# Mutational analysis of a nanobody designed against a pentapeptide repeat protein

The target is a pentapeptide repeat-containing protein from Eubacteriales.

Target sequence: MKCFKNNDNKKVSEFFGKNFKKRDMSGLDLSMKLLIATNFDSCIFDGTVFLGADTRDTNFSNADLRDAVFLTQGQINSAKGNRNTKLPKYLDYPATWK

Starting nanobody, numbered sequentially along the chain: QVQLVESGGGLVQAGGSLRLSCAASGFILSNSVLHWYRQAPGKEREWVAAILASSGLTHYADSVKGRFTISRDNAKNTVYLQMNSLKPEDTAVYYCNVRKLSSEGGGPKYWGQGTQVTVSS

This is the structural model for those sequences.
């Protein structure tokens, strides 16, 4: 049963491994959230805050991140995406994104 | 009715300074991301700076870093942009923008009418 409260530093987040494809994620405060392996394919992140979020293996393919806030190059480098992903102008596309 | 009203624009010589203000009415700025954008004639709108109203953490476009400072006063429901060392390339209409944050996403977004900044050489 998944009802037990767990007070450790590695809480399973509501995002870990989950699929949010094509959702409007704008205006969310994702600060410090565990976004590991989360599928954000084709999502929109207008004004969404990424301060300190863990984006390892997060799928941003086809997503619109142009107006995402506090998104870093390190976060993008740890994530997955493709050439259709729209990044803020201050970020570079990782060489692995096709 | 929610309104954002920019002020403080004008004509200034290169190297000069201006301070823009954006006063909000009809809602409270806390729990928002506050932005400044600008748009020069014939160009796409360009993001300039952001501040998280709750913490005061700031972020800047590379083109303005070190010259511009975004700030806010939650008690006055106002966001500011201090622009120093202005260049002709900074000439644009400057807009403030507020995105309300929520736990569910989709919070409302508001734009001001814009204020013209013109930097002469």
């Amino acid at each position: 049963m998944k009802c037990f409260k767990n007070n450790d530093n590695k809480k399973v987040s509501e995002f870990f491994g989950k699929n949010f494809k094509k959702r409007d994620m704008s205006g969310l405060d994702l600060s410090m959230k565990l976004l590991i392996a989360t599928n954000f394919d084709s999502c929109i992140f207008d004004g969404t805050v990424f301060l300190g979020a863990d984006t390892r293996d997060t799928n941003f393919s086809n997503a619109d991140l142009r107006d995402a806030v506090f998104l870093t190059q390190g976060q993008i480098n740890s994530a997955k995406g493709n050439r259709n992903t729209k990044l803020p102008k201050y970020l570079d596309y990782p060489a692995t994104w096709k | 009715q929610v309104q954002l009203v920019e002020s403080g624009g004008g004509l200034v010589q290169a190297g000069g300074s201006l301070r823009l203000s954006c006063a909000a009415s009809g809602f409270i700025l806390s729990n928002s991301v506050l932005h400044w954008y600008r748009q020069a004639p014939g160009k796409e709108r360009e993001w300039v700076a952001a501040i998280l109203a709750s913490s005061g953490l700031t972020h800047y476009a590379d083109s303005v870093k070190g010259r511009f400072t975004i700030s806010r006063d939650n008690a006055k429901n106002t966001v500011y942009l201090q622009m120093n060392s202005l260049k002709p390339e900074d000439t644009a209409v400057y807009y403030c923008n507020v995105r309300k944050l929520s736990s569910e996403g989709g919070g409302p977004k508001y734009w001001g009418q814009g204020t013209q900044v013109t930097v002469s050489s």

All structures, and all effects of mutations on binding, are computed rather than measured.

## Design 1

Mutating R to Y at position 99 of the starting nanobody is predicted to weaken binding. In CDR3, R99 lies against target G27, D46 and G47, forming a salt bridge with D46 and a hydrogen bond to its backbone. The variant cannot be placed reliably on the target, but an uncharged tyrosine cannot keep the salt bridge, which may explain the loss. The starting nanobody remains the current lead.

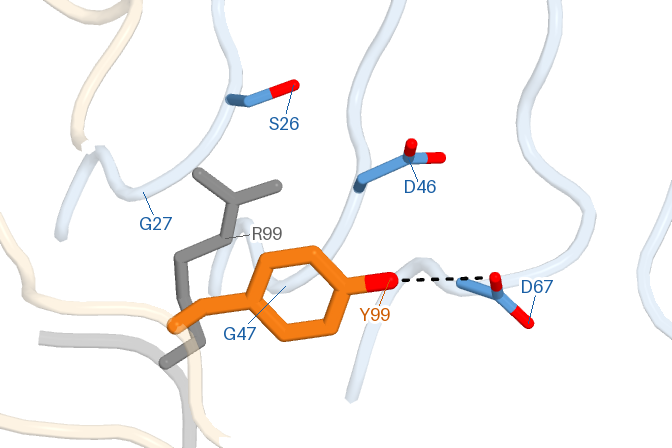
R to Y at position 99, with the old side chain in gray, the new one in orange, and target S26, G27, D46, G47 and D67 in blue. Only one of the repeated predictions is pictured each time, with dashes for its possible hydrogen bonds; the description keeps to bonds found in a majority of the models.

## Design 2

Three CDR3 mutations, R to L at position 99, E to D at position 104 and K to R at position 109, are together predicted to be deleterious. In the current lead, R99 and K109 both form salt bridges with target D46, while E104 only grazes target L28. No dependable model of the new complex emerges. Removing the charge at position 99 is the most plausible cause, although the two conservative mutations may contribute.

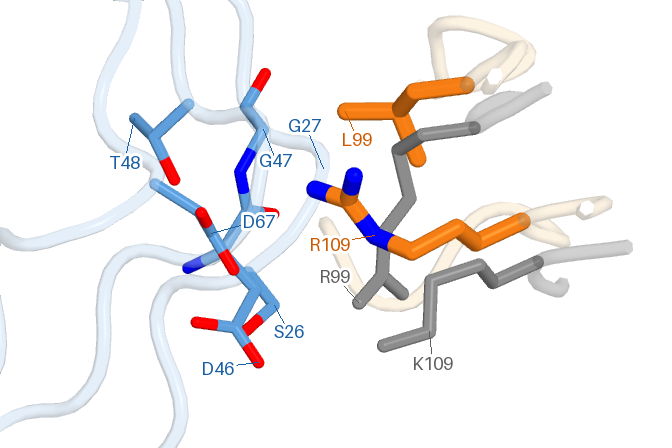
R to L at position 99 and K to R at position 109, near target G27, D46 and G47.

## Design 3

Changing G to D at position 106 is expected to hurt. This CDR3 glycine makes a main-chain hydrogen bond with the backbone of target S26. The contacts of the aspartate are uncertain, but it allows fewer backbone conformations than glycine and may disfavor the loop shape that supports this bond.

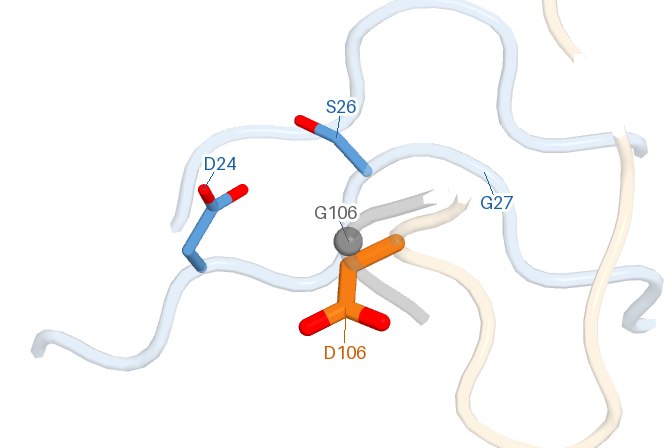
G to D at position 106, overlaid on the current lead's pose beside target D24, S26 and G27.

## Design 4

The neighboring mutation, G to D at position 105, gives a predicted loss. G105 only skims target S26, G27 and L28, and the variant has no well-defined binding mode. The contacts therefore offer little explanation, though a charged side chain may be hard to accommodate so close to the target loop.

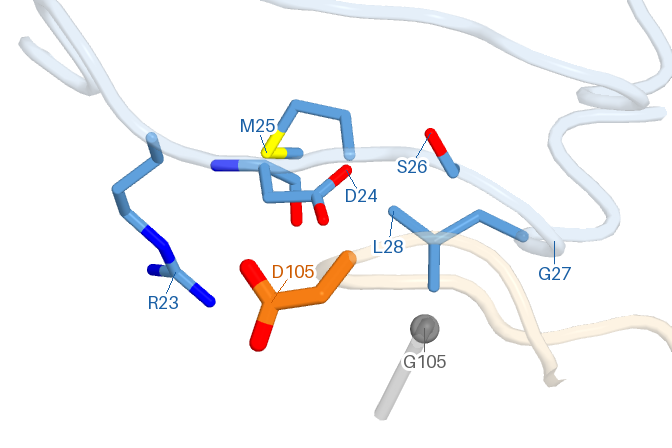
G to D at position 105, overlaid on the current lead's pose beside target residues R23 through L28.

## Design 5

In CDR2, L to V at position 57 is predicted to strengthen binding. The shorter, branched valine keeps leucine's hydrophobic contacts with target L51 and F70. Elsewhere, nanobody H35 now meets target V69, nanobody L101 reaches target D29, and nanobody E44 forms a salt bridge with target K89. Framework Y37 loses its hydrogen bond to target D67. Because the local partners are unchanged, the gain may reflect a subtly different seating of the nanobody. This design becomes the current lead.

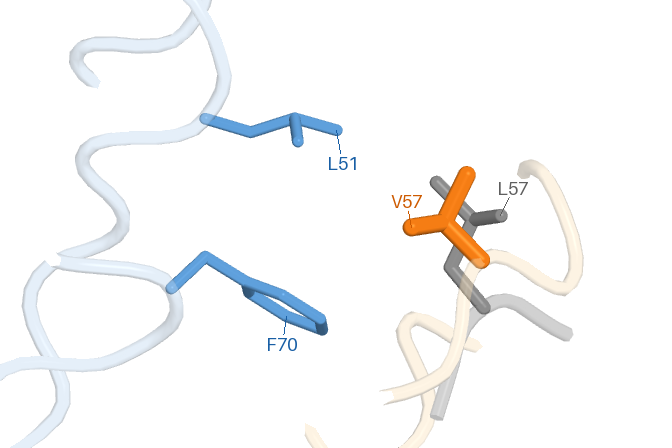
L to V at position 57, with target L51 and F70.

## Design 6

A predicted loss follows from L to M at position 101. Leucine at this CDR3 site rests on target G27, D29 and V49, whereas methionine keeps G27 and D29 but exchanges V49 for L28. Nanobody R99 also gains contact with target S26 and loses it with G47. The branched leucine may fit the nonpolar V49 better than a flexible, linear side chain does, and it is retained.

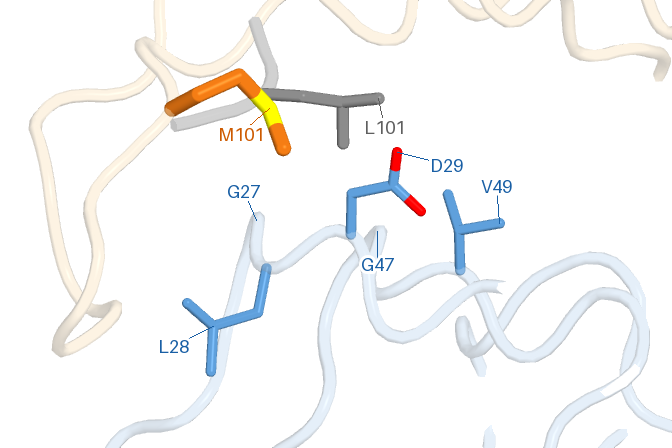
L to M at position 101, with target G27, L28, D29 and V49.

## Design 7

The CDR1 mutation V to I at position 33 is predicted to be deleterious. Valine contacts target V69, and isoleucine reaches both V69 and F70. The added contact does not explain the result, although the extra methylene group might crowd a site that valine already fills.

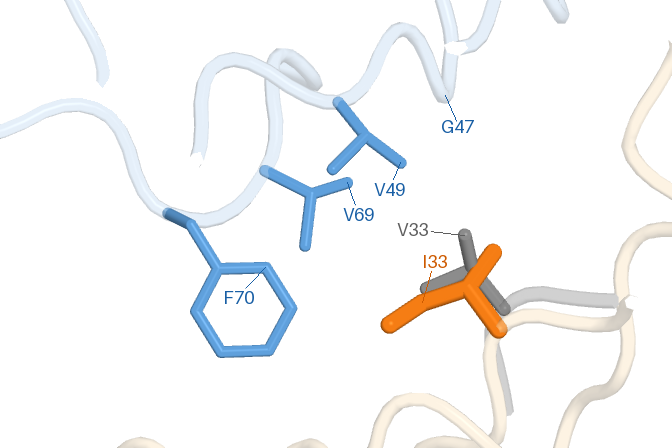
V to I at position 33, with target V49, V69 and F70.

## Design 8

Combining V to G at position 33, L to Q at position 52 and L to D at position 101 is predicted to weaken binding greatly. In the current lead, V33 covers target V69, L52 covers target F70, and L101 lies across target G27, D29 and V49. The variant yields no trustworthy complex. Each CDR loses a hydrophobic side chain, and the new aspartate could be repelled by target D29, but the individual effects cannot be separated.

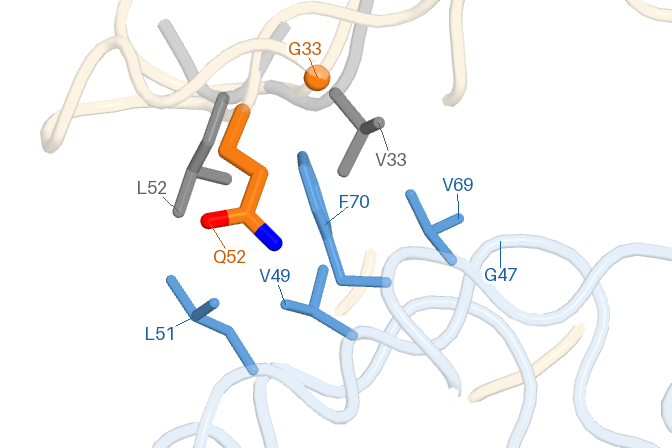
L to Q at position 52 and V to G at position 33, overlaid on the current lead's pose near target V49, L51, V69 and F70.

## Design 9

Mutating R to K at position 99 is expected to hurt. Lysine still touches target D46 and G47, but it loses the G27 contact, the salt bridge with D46 and the hydrogen bond to the D46 backbone. Positive charge alone thus appears insufficient. The site probably needs the reach of arginine and its guanidinium group, which can donate hydrogen bonds in several directions.

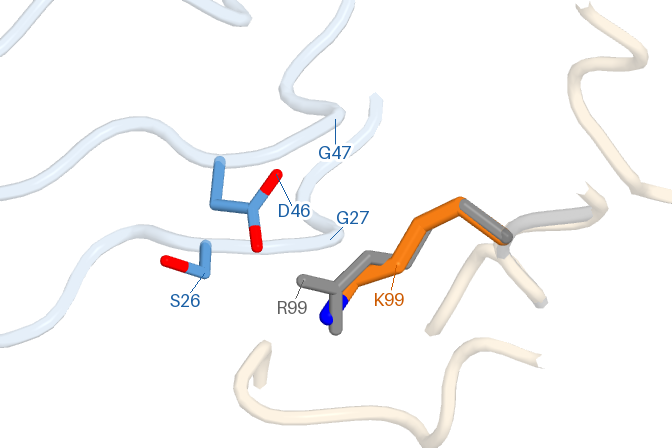
R to K at position 99, with target S26, G27, D46 and G47.

## Design 10

Binding is predicted to weaken with K to A at position 109. The CDR3 lysine lies against target D46 and pairs with its charge, whereas alanine makes no persistent target contact. Nanobody Y37 regains its hydrogen bond to target D67 and nanobody R99 touches target S26, but nanobody H35 and E44 lose their respective partners, V69 and K89. The result suggests that a second positive charge beside D46 is useful.

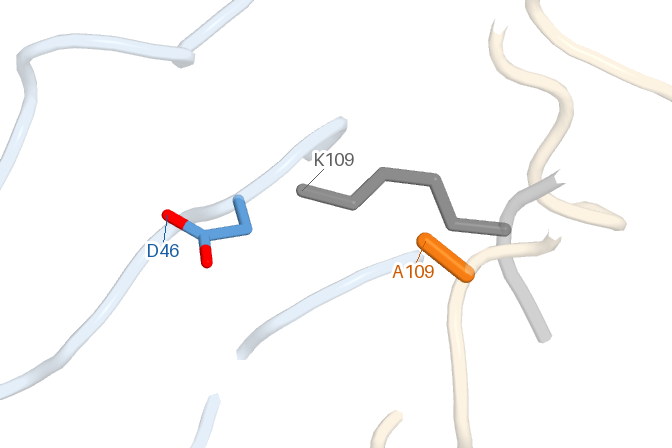
K to A at position 109, with target D46.

## Design 11

R to Y at position 99, now made in the lead that carries V57, produces a large predicted loss. The tyrosine variant again lacks a reliable bound structure. As before, the likely cost is arginine's combined salt bridge and backbone hydrogen bond with target D46, for which an aromatic ring seems a poor substitute.

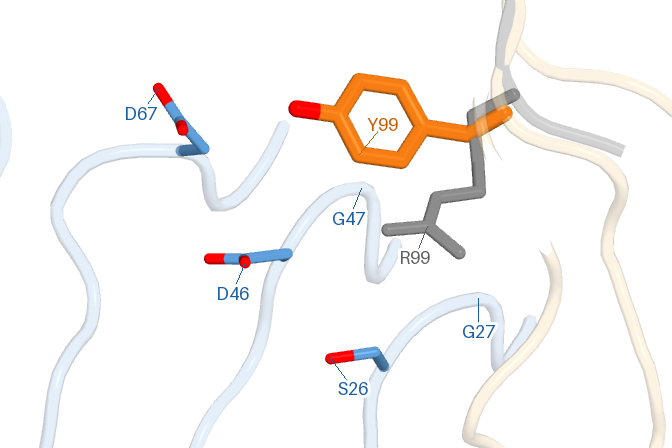
R to Y at position 99, with target S26, G27, D46, G47 and D67.

## Design 12

The CDR2 mutation L to V at position 52 is predicted to be strongly deleterious. L52 sits against the ring of target F70, and the contacts of the valine cannot be assigned with confidence. Both residues are nonpolar, so the shorter one may simply fail to reach the ring. The same substitution is favored at position 57, which shows how much its effect depends on the site.

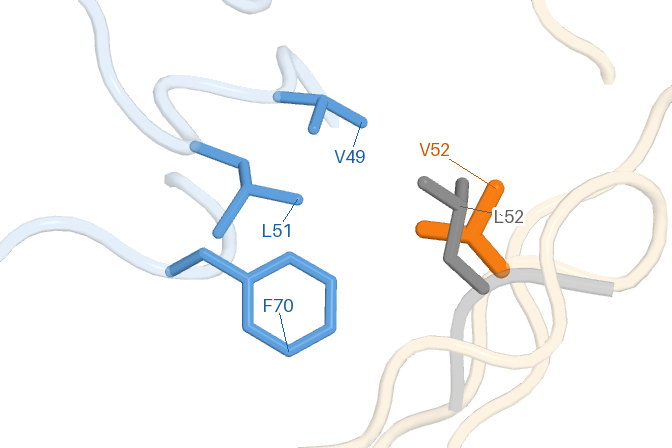
L to V at position 52, with target V49, L51 and F70.

## Design 13

Changing K to Q at position 109 is expected to hurt considerably. Glutamine is long and polar but lacks the charge for lysine's salt bridge with target D46, a deficit it shares with alanine. The variant's placement is unresolved, so the contacts do not reveal why its predicted loss is the larger one.

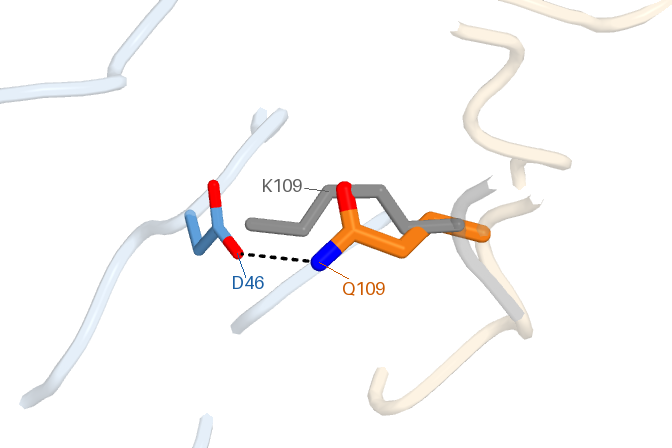
K to Q at position 109, with target D46.

## Design 14

A large predicted loss accompanies V to N at position 33. Valine offers target V69 a nonpolar surface, whereas asparagine presents an amide that is costly to bury without hydrogen-bond partners. No reliable complex is available to confirm this reading. Taken with the isoleucine result, it suggests that both size and hydrophobicity matter here.

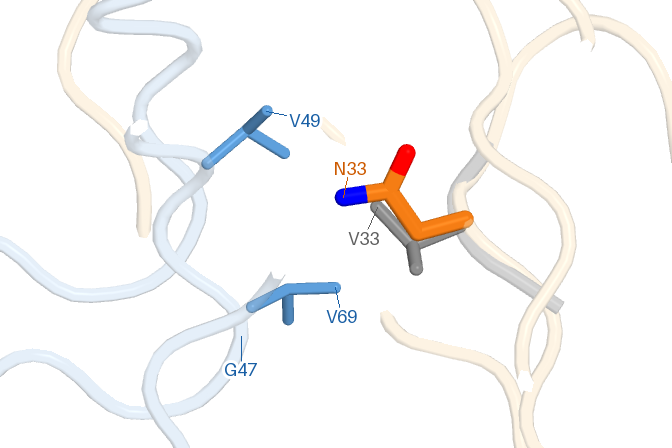
V to N at position 33, overlaid on the current lead's pose near target G47, V49 and V69.

## Design 15

Together, R to L at position 99, S to Q at position 102 and G to L at position 105 are predicted to weaken binding sharply. In the current lead, R99 anchors CDR3 to target D46, S102 shares a backbone hydrogen bond with target G27, and G105 brushes target S26 to L28. How the variant would sit is unclear. Losing the arginine and the glycine fits earlier results, but no single mutation can be blamed.

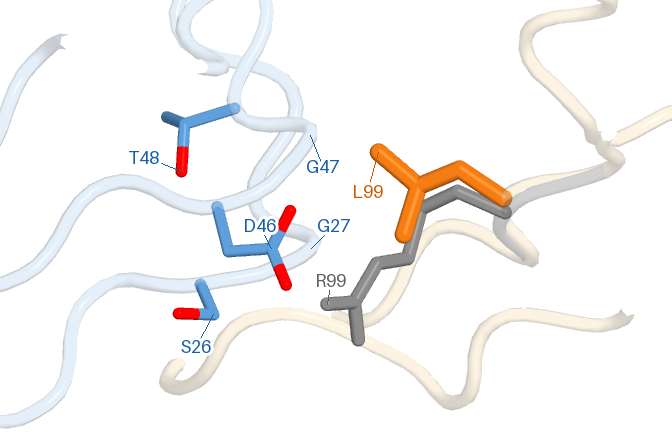
R to L at position 99, overlaid on the current lead's pose near target G27, D46 and G47.

## Design 16

In CDR2, A to R at position 50 is predicted to be beneficial. Alanine scarcely reaches target V69 and F70, whereas arginine lies against both. No salt bridge appears, so the gain may come from the long side chain filling space over these nonpolar residues. The design is favored even though nanobody H35, E44 and W47 lose their respective contacts with target V69, K89 and Y90. It becomes the current lead, carrying R50 and V57.

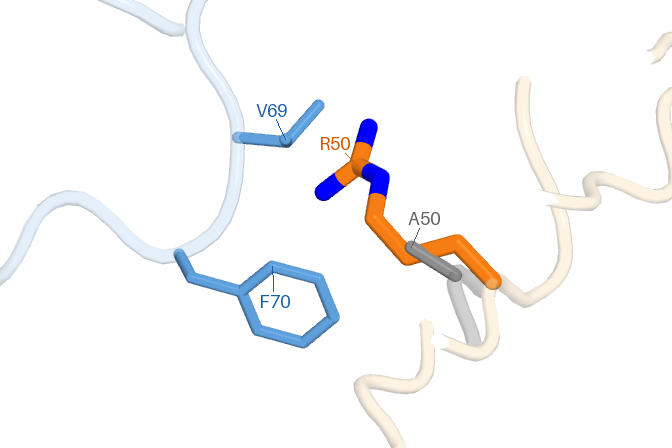
A to R at position 50, with target V69 and F70.

## Design 17

The combination of S to R at position 55, K to V at position 100 and S to R at position 102 gives a predicted gain. In CDR2, S55 grazes target L51, and R55 extends this marginal contact to target S31 and M32. In CDR3, position 100 stays at the fringe of target G27, while R102 preserves the backbone hydrogen bond to G27. These small differences neither explain the gain nor single out a mutation. All three are carried forward.

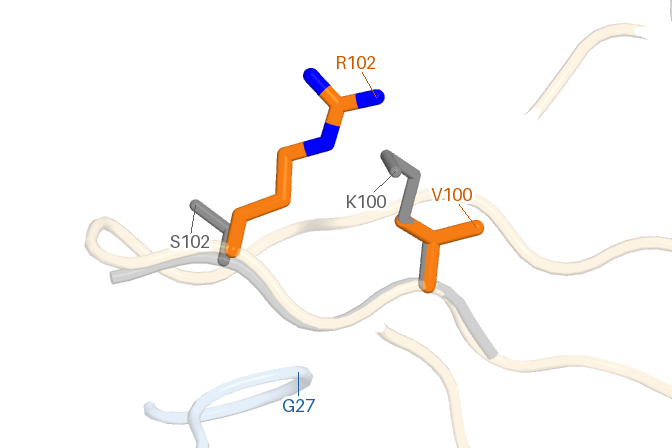
S to R at position 102 and K to V at position 100, with target G27.

## Final nanobody

Design 17 is the best overall, differing from the start by R50, R55, V57, V100 and R102. It is predicted to be a large improvement on the starting nanobody, and its interface is modelled with moderate confidence.

Final sequence: QVQLVESGGGLVQAGGSLRLSCAASGFILSNSVLHWYRQAPGKEREWVARILASRGVTHYADSVKGRFTISRDNAKNTVYLQMNSLKPEDTAVYYCNVRVLRSEGGGPKYWGQGTQVTVSS

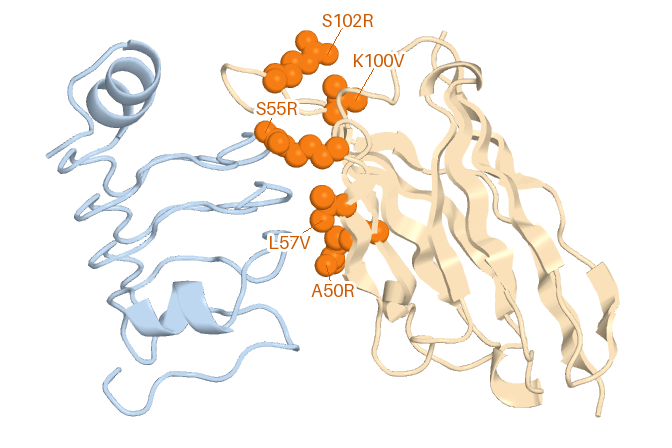
The final complex, with the target in pale blue, the nanobody in pale orange and the side chains that differ from the start as orange spheres.

## What the target wants from a binder

At target D46, the predictions favor a pair of positive side chains, R99 and K109. Neutral replacements are disfavored at both positions, and even lysine is expected to hurt at position 99.

Over the nonpolar patch of target V49, L51, V69 and F70, the predictions favor closely fitted aliphatic residues: valine at nanobody positions 33 and 57, and leucine at 52 and 101. Arginine is preferred to alanine at position 50, apparently for its reach, and the unmutated H59 lies against target F70 and Y90. A larger or polar residue at 33, a shorter one at 52 and methionine at 101 are best avoided.

Along target S26 and G27, the modelled hydrogen bonds run through the nanobody backbone at positions 106 and 102. Position 102 keeps its bond with either serine or arginine, whereas at 105 and 106 the predictions favor keeping glycine and avoiding aspartate.